Scientist: The target is a baseplate protein J-like domain-containing protein from Hadesarchaea archaeon B3_Hades, possibly just one domain of it. The site spans several strands and their neighbouring loops.

The target sequence is: MIELYYRILKHDPEGRLVKDTGLIPSHSYVIQFLELIEGFFTQPVERAATDYLGVERAIYRGDRDIVLQGKVSAAVAYSINGIVVGTNAGETAEGNEDYSLDTQIEHSATGEAGKMNYQAVILTAPGVVGPNVDFDVARPFINETDATITVKEIGIQCLHGGVYRHLLLRDVVTAEDVLAGYTLTVVYTLRTTV

The starting binder is a nanobody: QVQLVESGGGPVEAGGSLRLSCAASGRGVGKYDLAWFRQAPGKEREFLSVLFGLIGKTSIADSVKGRFTMSRDPAKITVYLQMNGLKPEDTAVYYCAASDRYGSPYYYLPEEYDDWGQGTQVTVSS

A model of the two together, with the target as the first chain:
Amino acid sequence: MIELYYRILKHDPEGRLVKDTGLIPSHSYVIQFLELIEGFFTQPVERAATDYLGVERAIYRGDRDIVLQGKVSAAVAYSINGIVVGTNAGETAEGNEDYSLDTQIEHSATGEAGKMNYQAVILTAPGVVGPNVDFDVARPFINETDATITVKEIGIQCLHGGVYRHLLLRDVVTAEDVLAGYTLTVVYTLRTTV
Amino acid sequence: QVQLVESGGGPVEAGGSLRLSCAASGRGVGKYDLAWFRQAPGKEREFLSVLFGLIGKTSIADSVKGRFTMSRDPAKITVYLQMNGLKPEDTAVYYCAASDRYGSPYYYLPEEYDDWGQGTQVTVSS
């Protein structure tokens, strides 16, 4: 079984590590994650998944040379895929059929209220760590505003066809206050253990 | 701006080991990506390793994997390059570099790094 963990780190403006949760088990794969995995193994004539607006989108069409994609790499400022964070303003619980975060925090590099500066996704190649094989997806988020931003949900969205966003993971987390000038780093670890 | 000071270079016999140090200082440097590069005479700077400061993880170039390892002193902003099984072709000036482009996918390119140390010479004799 592929195990999933998340880890949340915070640094102050001076670069000091002020919080590290360590690995916390994630329980919150959504259906789109398994739809992507099934398509990868079965190579069906067509595979569809719900996008972040609740609309069914083809993510594979073998008869049209549409290649199955689950891109989670993202450059600075690209907040439509990769690790995403949110406020969970609606206080919704995790659901297997979630197709978006409840309330995603949007990107800003200039300190717009309620927005965070999405940095590039950090990917580490699968590697052996003792009895484990780990693959990390990480992303820093900088609070460029002059007010605290509270993060209550995290997740991963993938990008298909350059335009369609599909939620793969959503975790409702203990509220994390990100003070002005602080950096929040979210790490998801995919792990197999012997 | 960050300041980087390399040390630990010098002459070493083939098969030997050296540990290079890079002392980093400056505002916010604890978040920075810190990397090792080397440059042999007449060649371009070659990426060796990076430590992603925000997550504490490293990536090592394939050309030196298994021989070189990178680490950080958790009490100081000092990173190390442990070099084992040194060969004459490892002779180069070794540079420490810093970037505030946290986890850039281009971390192996010298252009991603704004701050560089003066370099330390490693000379491996046969």

Colleague: Every structure and binding verdict here comes from prediction, not measurement. Numbering is sequential along each chain, with no antibody scheme.

In the starting binder's CDR1, Arg27 makes a salt bridge and Gly28 a backbone hydrogen bond with target Glu14, while Lys31 lies against target His11 and Gly15. In CDR2, Phe52, Leu54 and Ile55 cover a largely nonpolar patch including target Ile122, Ala138 and Pro140, and Lys57 pairs with target Asp136. In CDR3, Tyr102 meets target Gln119 and Ile142.

Scientist: Each step mutates the incumbent, the best design so far. After R27Y+D33N, does binding go down?

Colleague: No, predicted binding goes up sharply, making this the incumbent. Binder position 27 trades its salt bridge for packing against target Pro13 and Glu14, plausibly because aromatic rings sit well on proline. Position 33 has no lasting contact either way, though removing its charge could matter indirectly.

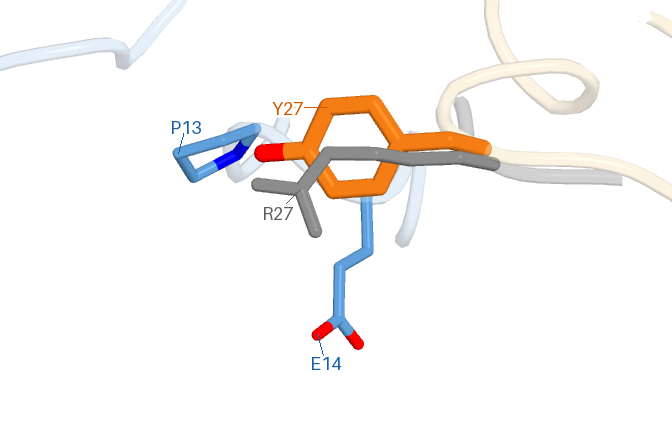
R27Y beside target Pro13 and Glu14, with the old side chain gray, the new one orange and target residues blue. In every panel, a dashed line is a polar contact in that particular model; the text follows the consensus of the predictions, so the two can differ.

Scientist: Does Y102L+P105F weaken or strengthen the grip?

Colleague: Neither, the modelled grip is essentially unchanged, so the incumbent stays. Binder position 102 moves from target Gln119 to Pro140 and Ile142, and the new Phe105 reaches target Ser73, Ala74 and Ala75. The contacts don't explain why this extra packing brings no gain.

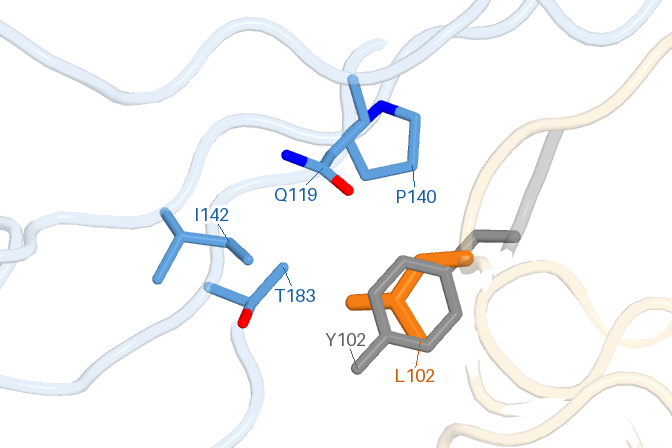
Y102L with target Gln119, Pro140 and Ile142.

Scientist: Any binding penalty from G103A+S104P?

Colleague: Yes, a large predicted penalty, and the variant has no reliable placement. Binder Gly103 and Ser104 only graze the target around Ala120. Losing glycine and adding proline both restrict a backbone, so CDR3 may no longer adopt a suitable shape.

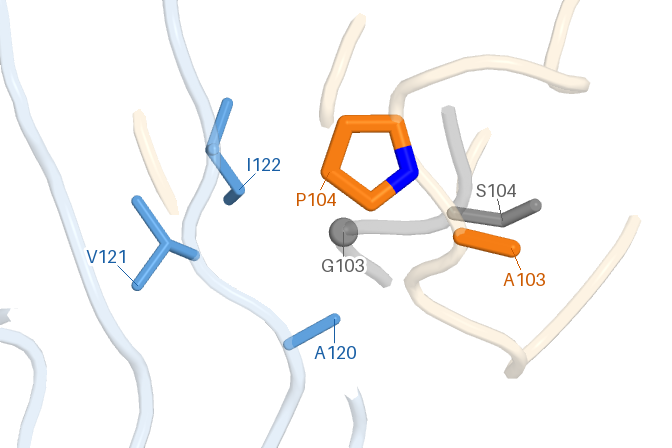
G103A+S104P laid onto the incumbent's pose, near target Ala120, Val121 and Ile122.

Scientist: If the binder carried G28R+I55S, would binding get stronger?

Colleague: No, it is expected to weaken greatly, with the binding mode left uncertain. The incumbent's Gly28 hydrogen-bonds to target Glu14, and its Ile55 covers target Ala138 and Val187. Arginine may distort CDR1, while small, polar serine probably gives up hydrophobic packing.

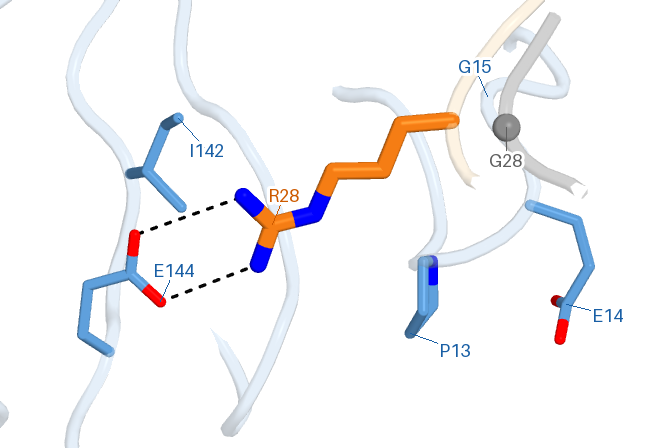
G28R near target Pro13, Glu14 and Gly15.

Scientist: Does binding drop after Y27L+G30K+L54T?

Colleague: Yes, predicted binding drops steeply, and no dependable pose emerges. The binder loses its ring on target Pro13 and its leucine on target His11, Pro140 and Thr183, while lysine replaces a glycine skimming target Glu14 and Gly15. Any of these could be responsible.

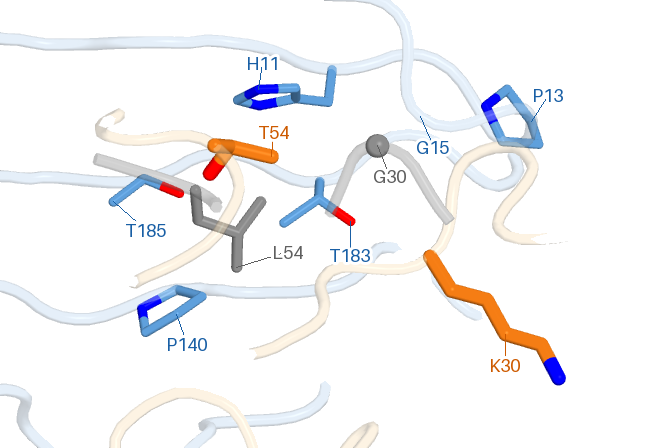
G30K+L54T laid onto the incumbent's pose, near target His11, Gly15, Pro140 and Thr183.

Scientist: Is the grip weaker or stronger with G28E+G30T?

Colleague: Much weaker in the model, with no trustworthy arrangement. Both binder glycines lie by target Glu14, with Gly28 bonded to its backbone. The added glutamate might repel that acidic residue, or the larger side chains might reshape CDR1.

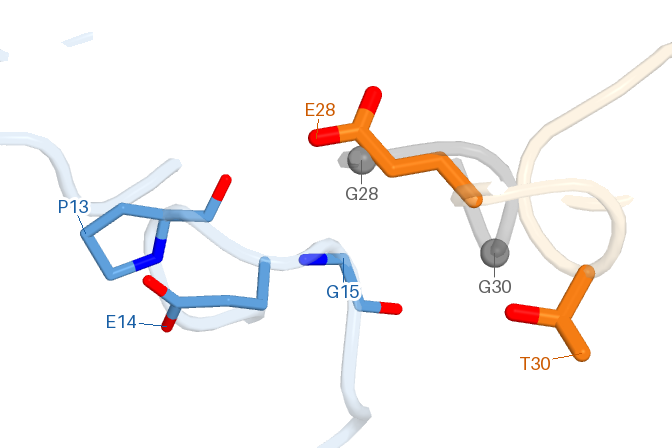
G28E+G30T beside target Pro13, Glu14 and Gly15.

Scientist: Is there a penalty for Y27R+Y102R?

Colleague: Yes, a heavy computed one, and the new contacts are uncertain. The incumbent's Tyr27 rests on target Pro13 and Glu14, and its Tyr102 on target Gln119. Flexible, charged arginines may be poor substitutes for those rings.

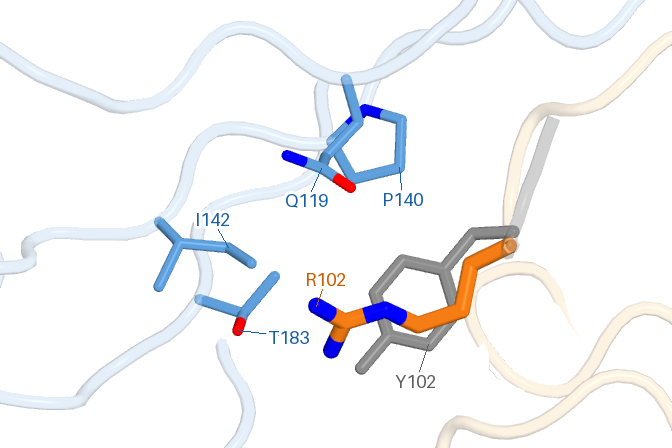
Y102R laid onto the incumbent's pose, near target Gln119, Pro140 and Ile142.

Scientist: Would G28S+G30Q+L54Y make binding stronger?

Colleague: No, it is predicted to be far weaker, without a convincing pose. The binder again loses both glycines by target Glu14, and tyrosine may be too bulky for Leu54's place among target His11, Pro140 and Thr183. The effects can't be separated.

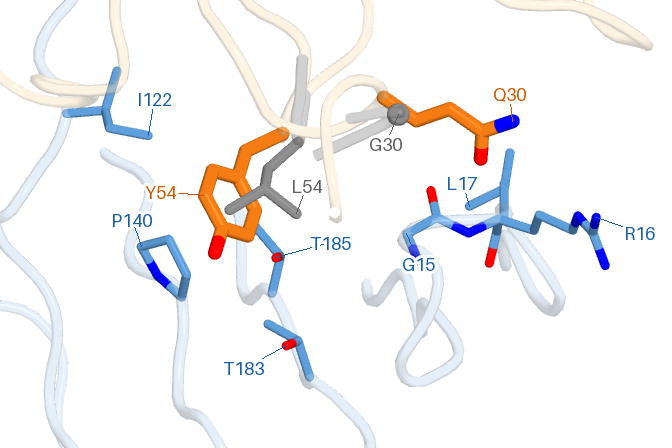
G30Q+L54Y near target Gly15, Leu17, Pro140 and Thr183.

Scientist: After G30P+P105F+Y107F, does binding go down?

Colleague: No, predicted binding goes up, and all three mutations join the incumbent. Binder Pro30 settles on target Gly15, which glycine only brushes, and may stiffen CDR1. Unlike the proline it replaces, Phe105 covers target Ser73, Ala74 and Ala75, whose small side chains plausibly leave room for a ring. Binder position 107 still has no stable contact.

Elsewhere in the binder, Lys31 gains a hydrogen bond to the backbone of target Pro13, Ile55 reaches target Ile122, and Tyr102 shifts from target Gln119 to Ile142. No single mutation can take the credit.

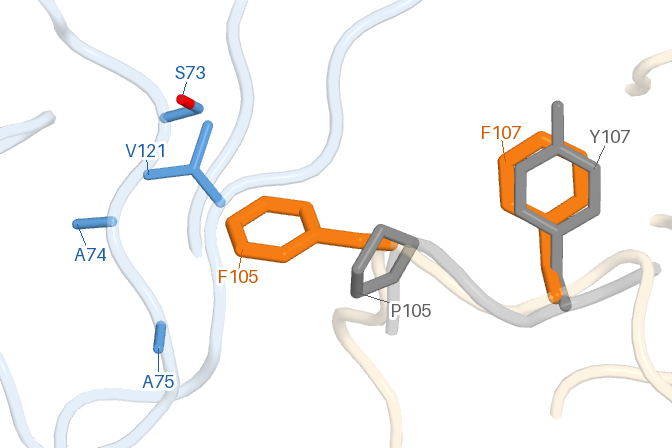
P105F+Y107F with target Ser73, Ala74, Ala75 and Val121.

Scientist: Does Y102L+G103L loosen or tighten the grip?

Colleague: It loosens the modelled grip greatly. Binder Leu103 presses on target Ile122, Ala138 and Pro140, where glycine makes only glancing contact, but Leu102 hardly reaches target Ile142, the tyrosine's partner. Binder Ile55 gains a backbone hydrogen bond to target Arg7 yet leaves target Ile122 and Ala138, and Phe105 loses target Ala74. Leu103 seems to displace its own neighbours.

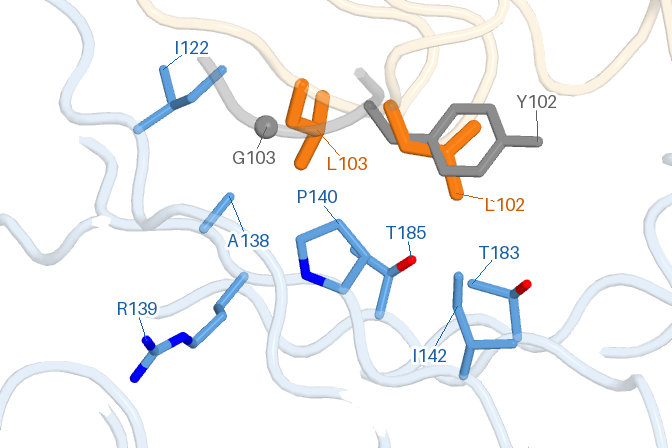
Y102L+G103L with target Ile122, Ala138, Pro140 and Ile142.

Scientist: Any cost to binding from Y27N+Y102F?

Colleague: Yes, a predicted cost. Binder Asn27 only grazes target Pro13 and Glu14, while Phe102 keeps the tyrosine's contact with target Ile142. That suggests the lost ring at position 27 is the cause, though the missing hydroxyl at 102 could contribute.

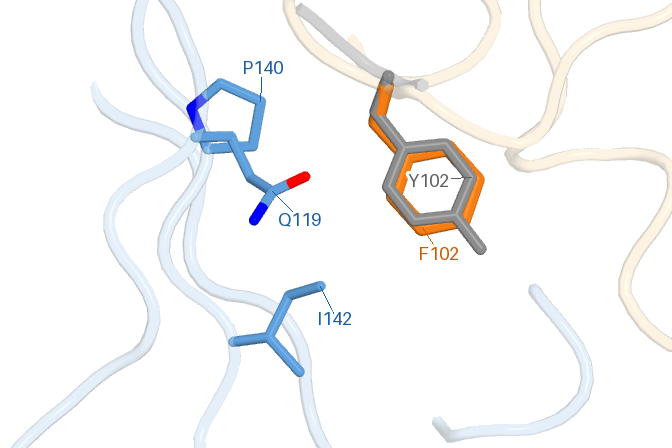
Y102F with target Gln119, Pro140 and Ile142.

Scientist: If the binder carried Y27N+K31I+K57R, would it bind more strongly?

Colleague: No, it is expected to bind far more weakly, and it can't be placed reliably. Besides losing Tyr27, the binder loses Lys31, whose side chain hydrogen-bonds to target Pro13 as isoleucine's cannot. Arginine could in principle keep Lys57's salt bridge with target Asp136, but whether it does is unclear.

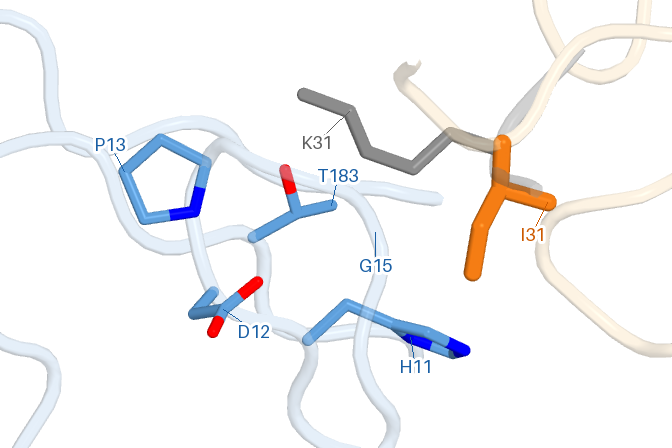
K31I laid onto the incumbent's pose, near target His11, Pro13 and Gly15.

Scientist: Does binding fall with Y27P+Y102V?

Colleague: Yes, computed binding falls a long way. Binder Pro27 loses the hold on target Pro13 and Glu14, and Val102 meets target Pro140 instead of Ile142. Lys31's bond to target Pro13 and Ile55's contact with target Ile122 also vanish, suggesting the disturbance spreads through the binder.

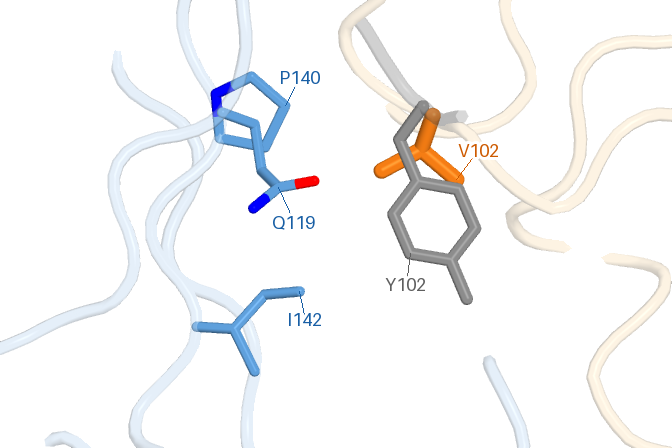
Y102V with target Gln119, Pro140 and Ile142.

Scientist: Does Y27Q+F52G+Y102H weaken or strengthen the hold?

Colleague: It weakens the predicted hold severely, leaving no credible pose. In the incumbent, these rings lie on target Pro13, Ile122 and Ile142 respectively. More polar replacements, or no side chain at all, probably leave those nonpolar surfaces poorly covered.

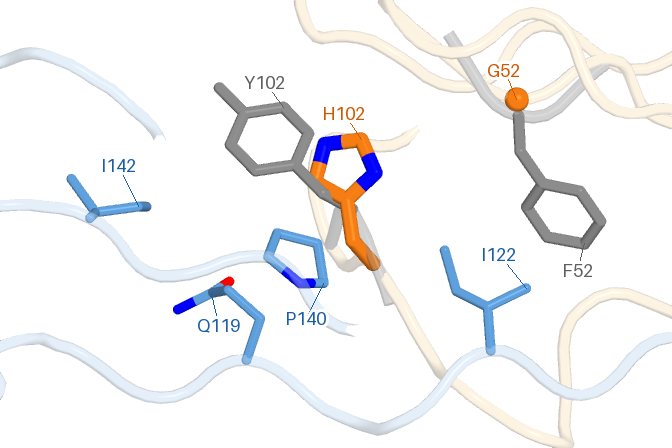
F52G+Y102H laid onto the incumbent's pose, near target Ile122, Pro140 and Ile142.

Scientist: Any binding penalty from Y102L+Y106A?

Colleague: None; it's a predicted bonus, and this becomes the incumbent. Binder Leu102 keeps target Ile142 and adds Pro140, a good hydrophobic match. Position 106 has no persistent contact before or after, yet binder Phe52 and Phe107 now reach target Thr124, and Phe105 forms a backbone hydrogen bond with target Val121. Trimming Tyr106 may let CDR3 settle differently. Y102L brings no gain in its earlier pairings, so context appears to matter.

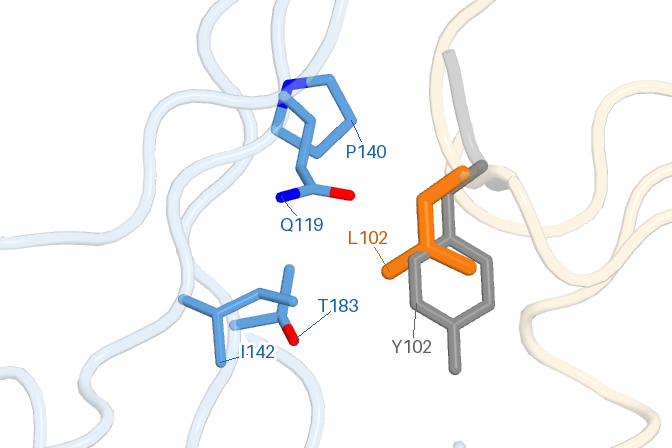
Y102L with target Gln119, Pro140, Ile142 and Thr183.

Scientist: Would binding get stronger with Y27R+K31G?

Colleague: No, it would weaken, according to the model. Binder Arg27 loses the tyrosine's packing without recovering the original salt bridge, and Gly31 loses the bond to target Pro13. Binder Pro30 also comes off target Gly15, and Leu54 off target Thr183, as though this whole edge loosens.

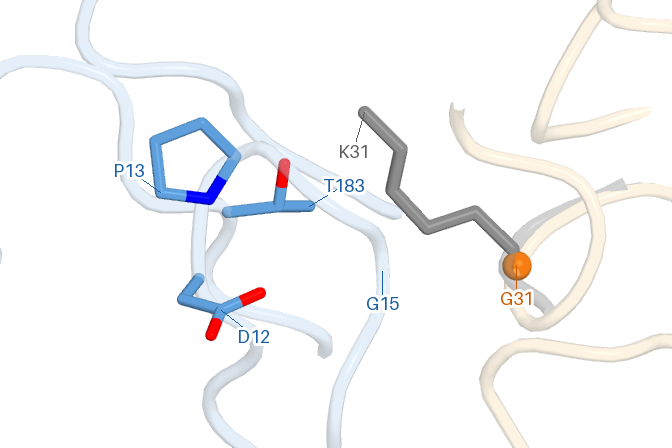
K31G near target Asp12, Pro13, Gly15 and Thr183.

Scientist: After G28Y+F105L, does binding decline?

Colleague: Yes, it is predicted to decline. Binder Tyr28 leans on target Glu14, which Gly28 by now only skims, but Tyr27, Pro30 and Lys31 lose contacts with target Pro13 or Gly15. Binder Leu105 keeps the phenylalanine's patch and touches target Val121, without the backbone hydrogen bond. Either set of losses could account for it.

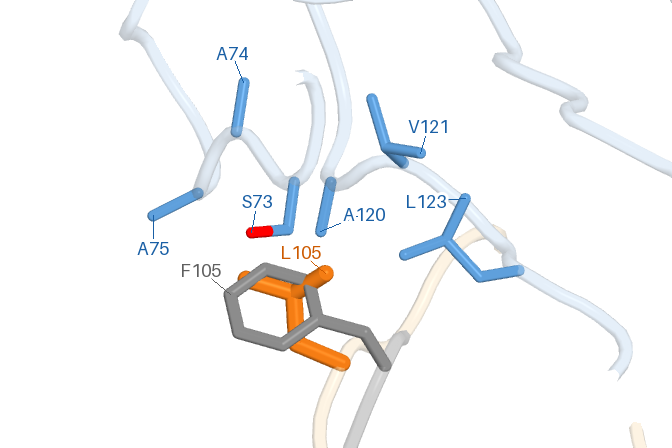
F105L with target Ser73, Ala74, Ala75 and Val121.

Scientist: Is the grip looser or tighter with L54I+F105W?

Colleague: Looser, as modelled, so the incumbent stays. Binder Ile54 keeps leucine's partners and adds target Thr185, while Trp105 covers the same patch but hydrogen-bonds to target Val121 without the backbone-to-backbone pairing. Binder Lys31 loses its bond to target Pro13, and Phe52 and Phe107 leave target Thr124. The altered shapes may shift the overall fit.

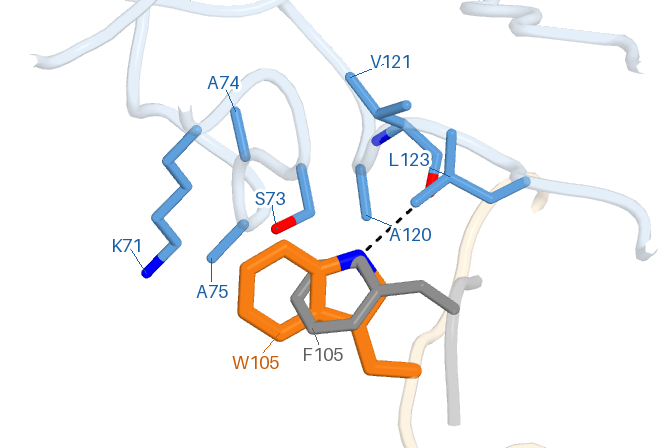
F105W with target Ser73, Ala74, Ala75 and Val121.

Scientist: Which design is best overall?

Colleague: The one carrying R27Y+G30P+D33N+Y102L+P105F+Y106A+Y107F. It is predicted to bind far better than the start, with moderate confidence in its interface.

Its sequence is: QVQLVESGGGPVEAGGSLRLSCAASGYGVPKYNLAWFRQAPGKEREFLSVLFGLIGKTSIADSVKGRFTMSRDPAKITVYLQMNGLKPEDTAVYYCAASDRLGSFAFYLPEEYDDWGQGTQVTVSS

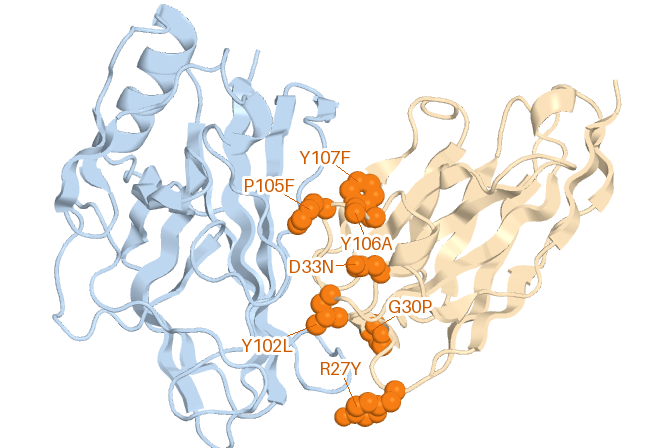
The whole final complex, with the target pale blue, the binder pale orange and side chains that differ from the start as orange spheres.

Scientist: What does this target want from a binder?

Colleague: The predictions favor shaped, mostly hydrophobic contacts from all three loops, though the mutations come in groups, so each preference is an inference. In CDR1, they favor aromatic Tyr27 on target Pro13 and Glu14, compact Pro30 on target Gly15, and Lys31 donating a hydrogen bond to the backbone of target Pro13.

In CDR2, they favor keeping nonpolar Phe52, Leu54 and Ile55 over target Ile122, Ala138 and Pro140, with positive Lys57 beside target Asp136. In CDR3, they favor aliphatic Leu102 on target Pro140 and Ile142, Phe105 on target Ser73 to Ala75, and Phe107 on target Thr124, alongside a small residue at binder position 106. The backbones of binder Ser104 and Phe105 pair with target Val121.

They disfavor replacing binder Gly28 or Gly103, putting proline at 104, removing Tyr27 or Lys31, and making the hydrophobic CDR2 residues small or polar. Even an added contact tends to accompany weaker predicted binding when neighbouring residues lose theirs.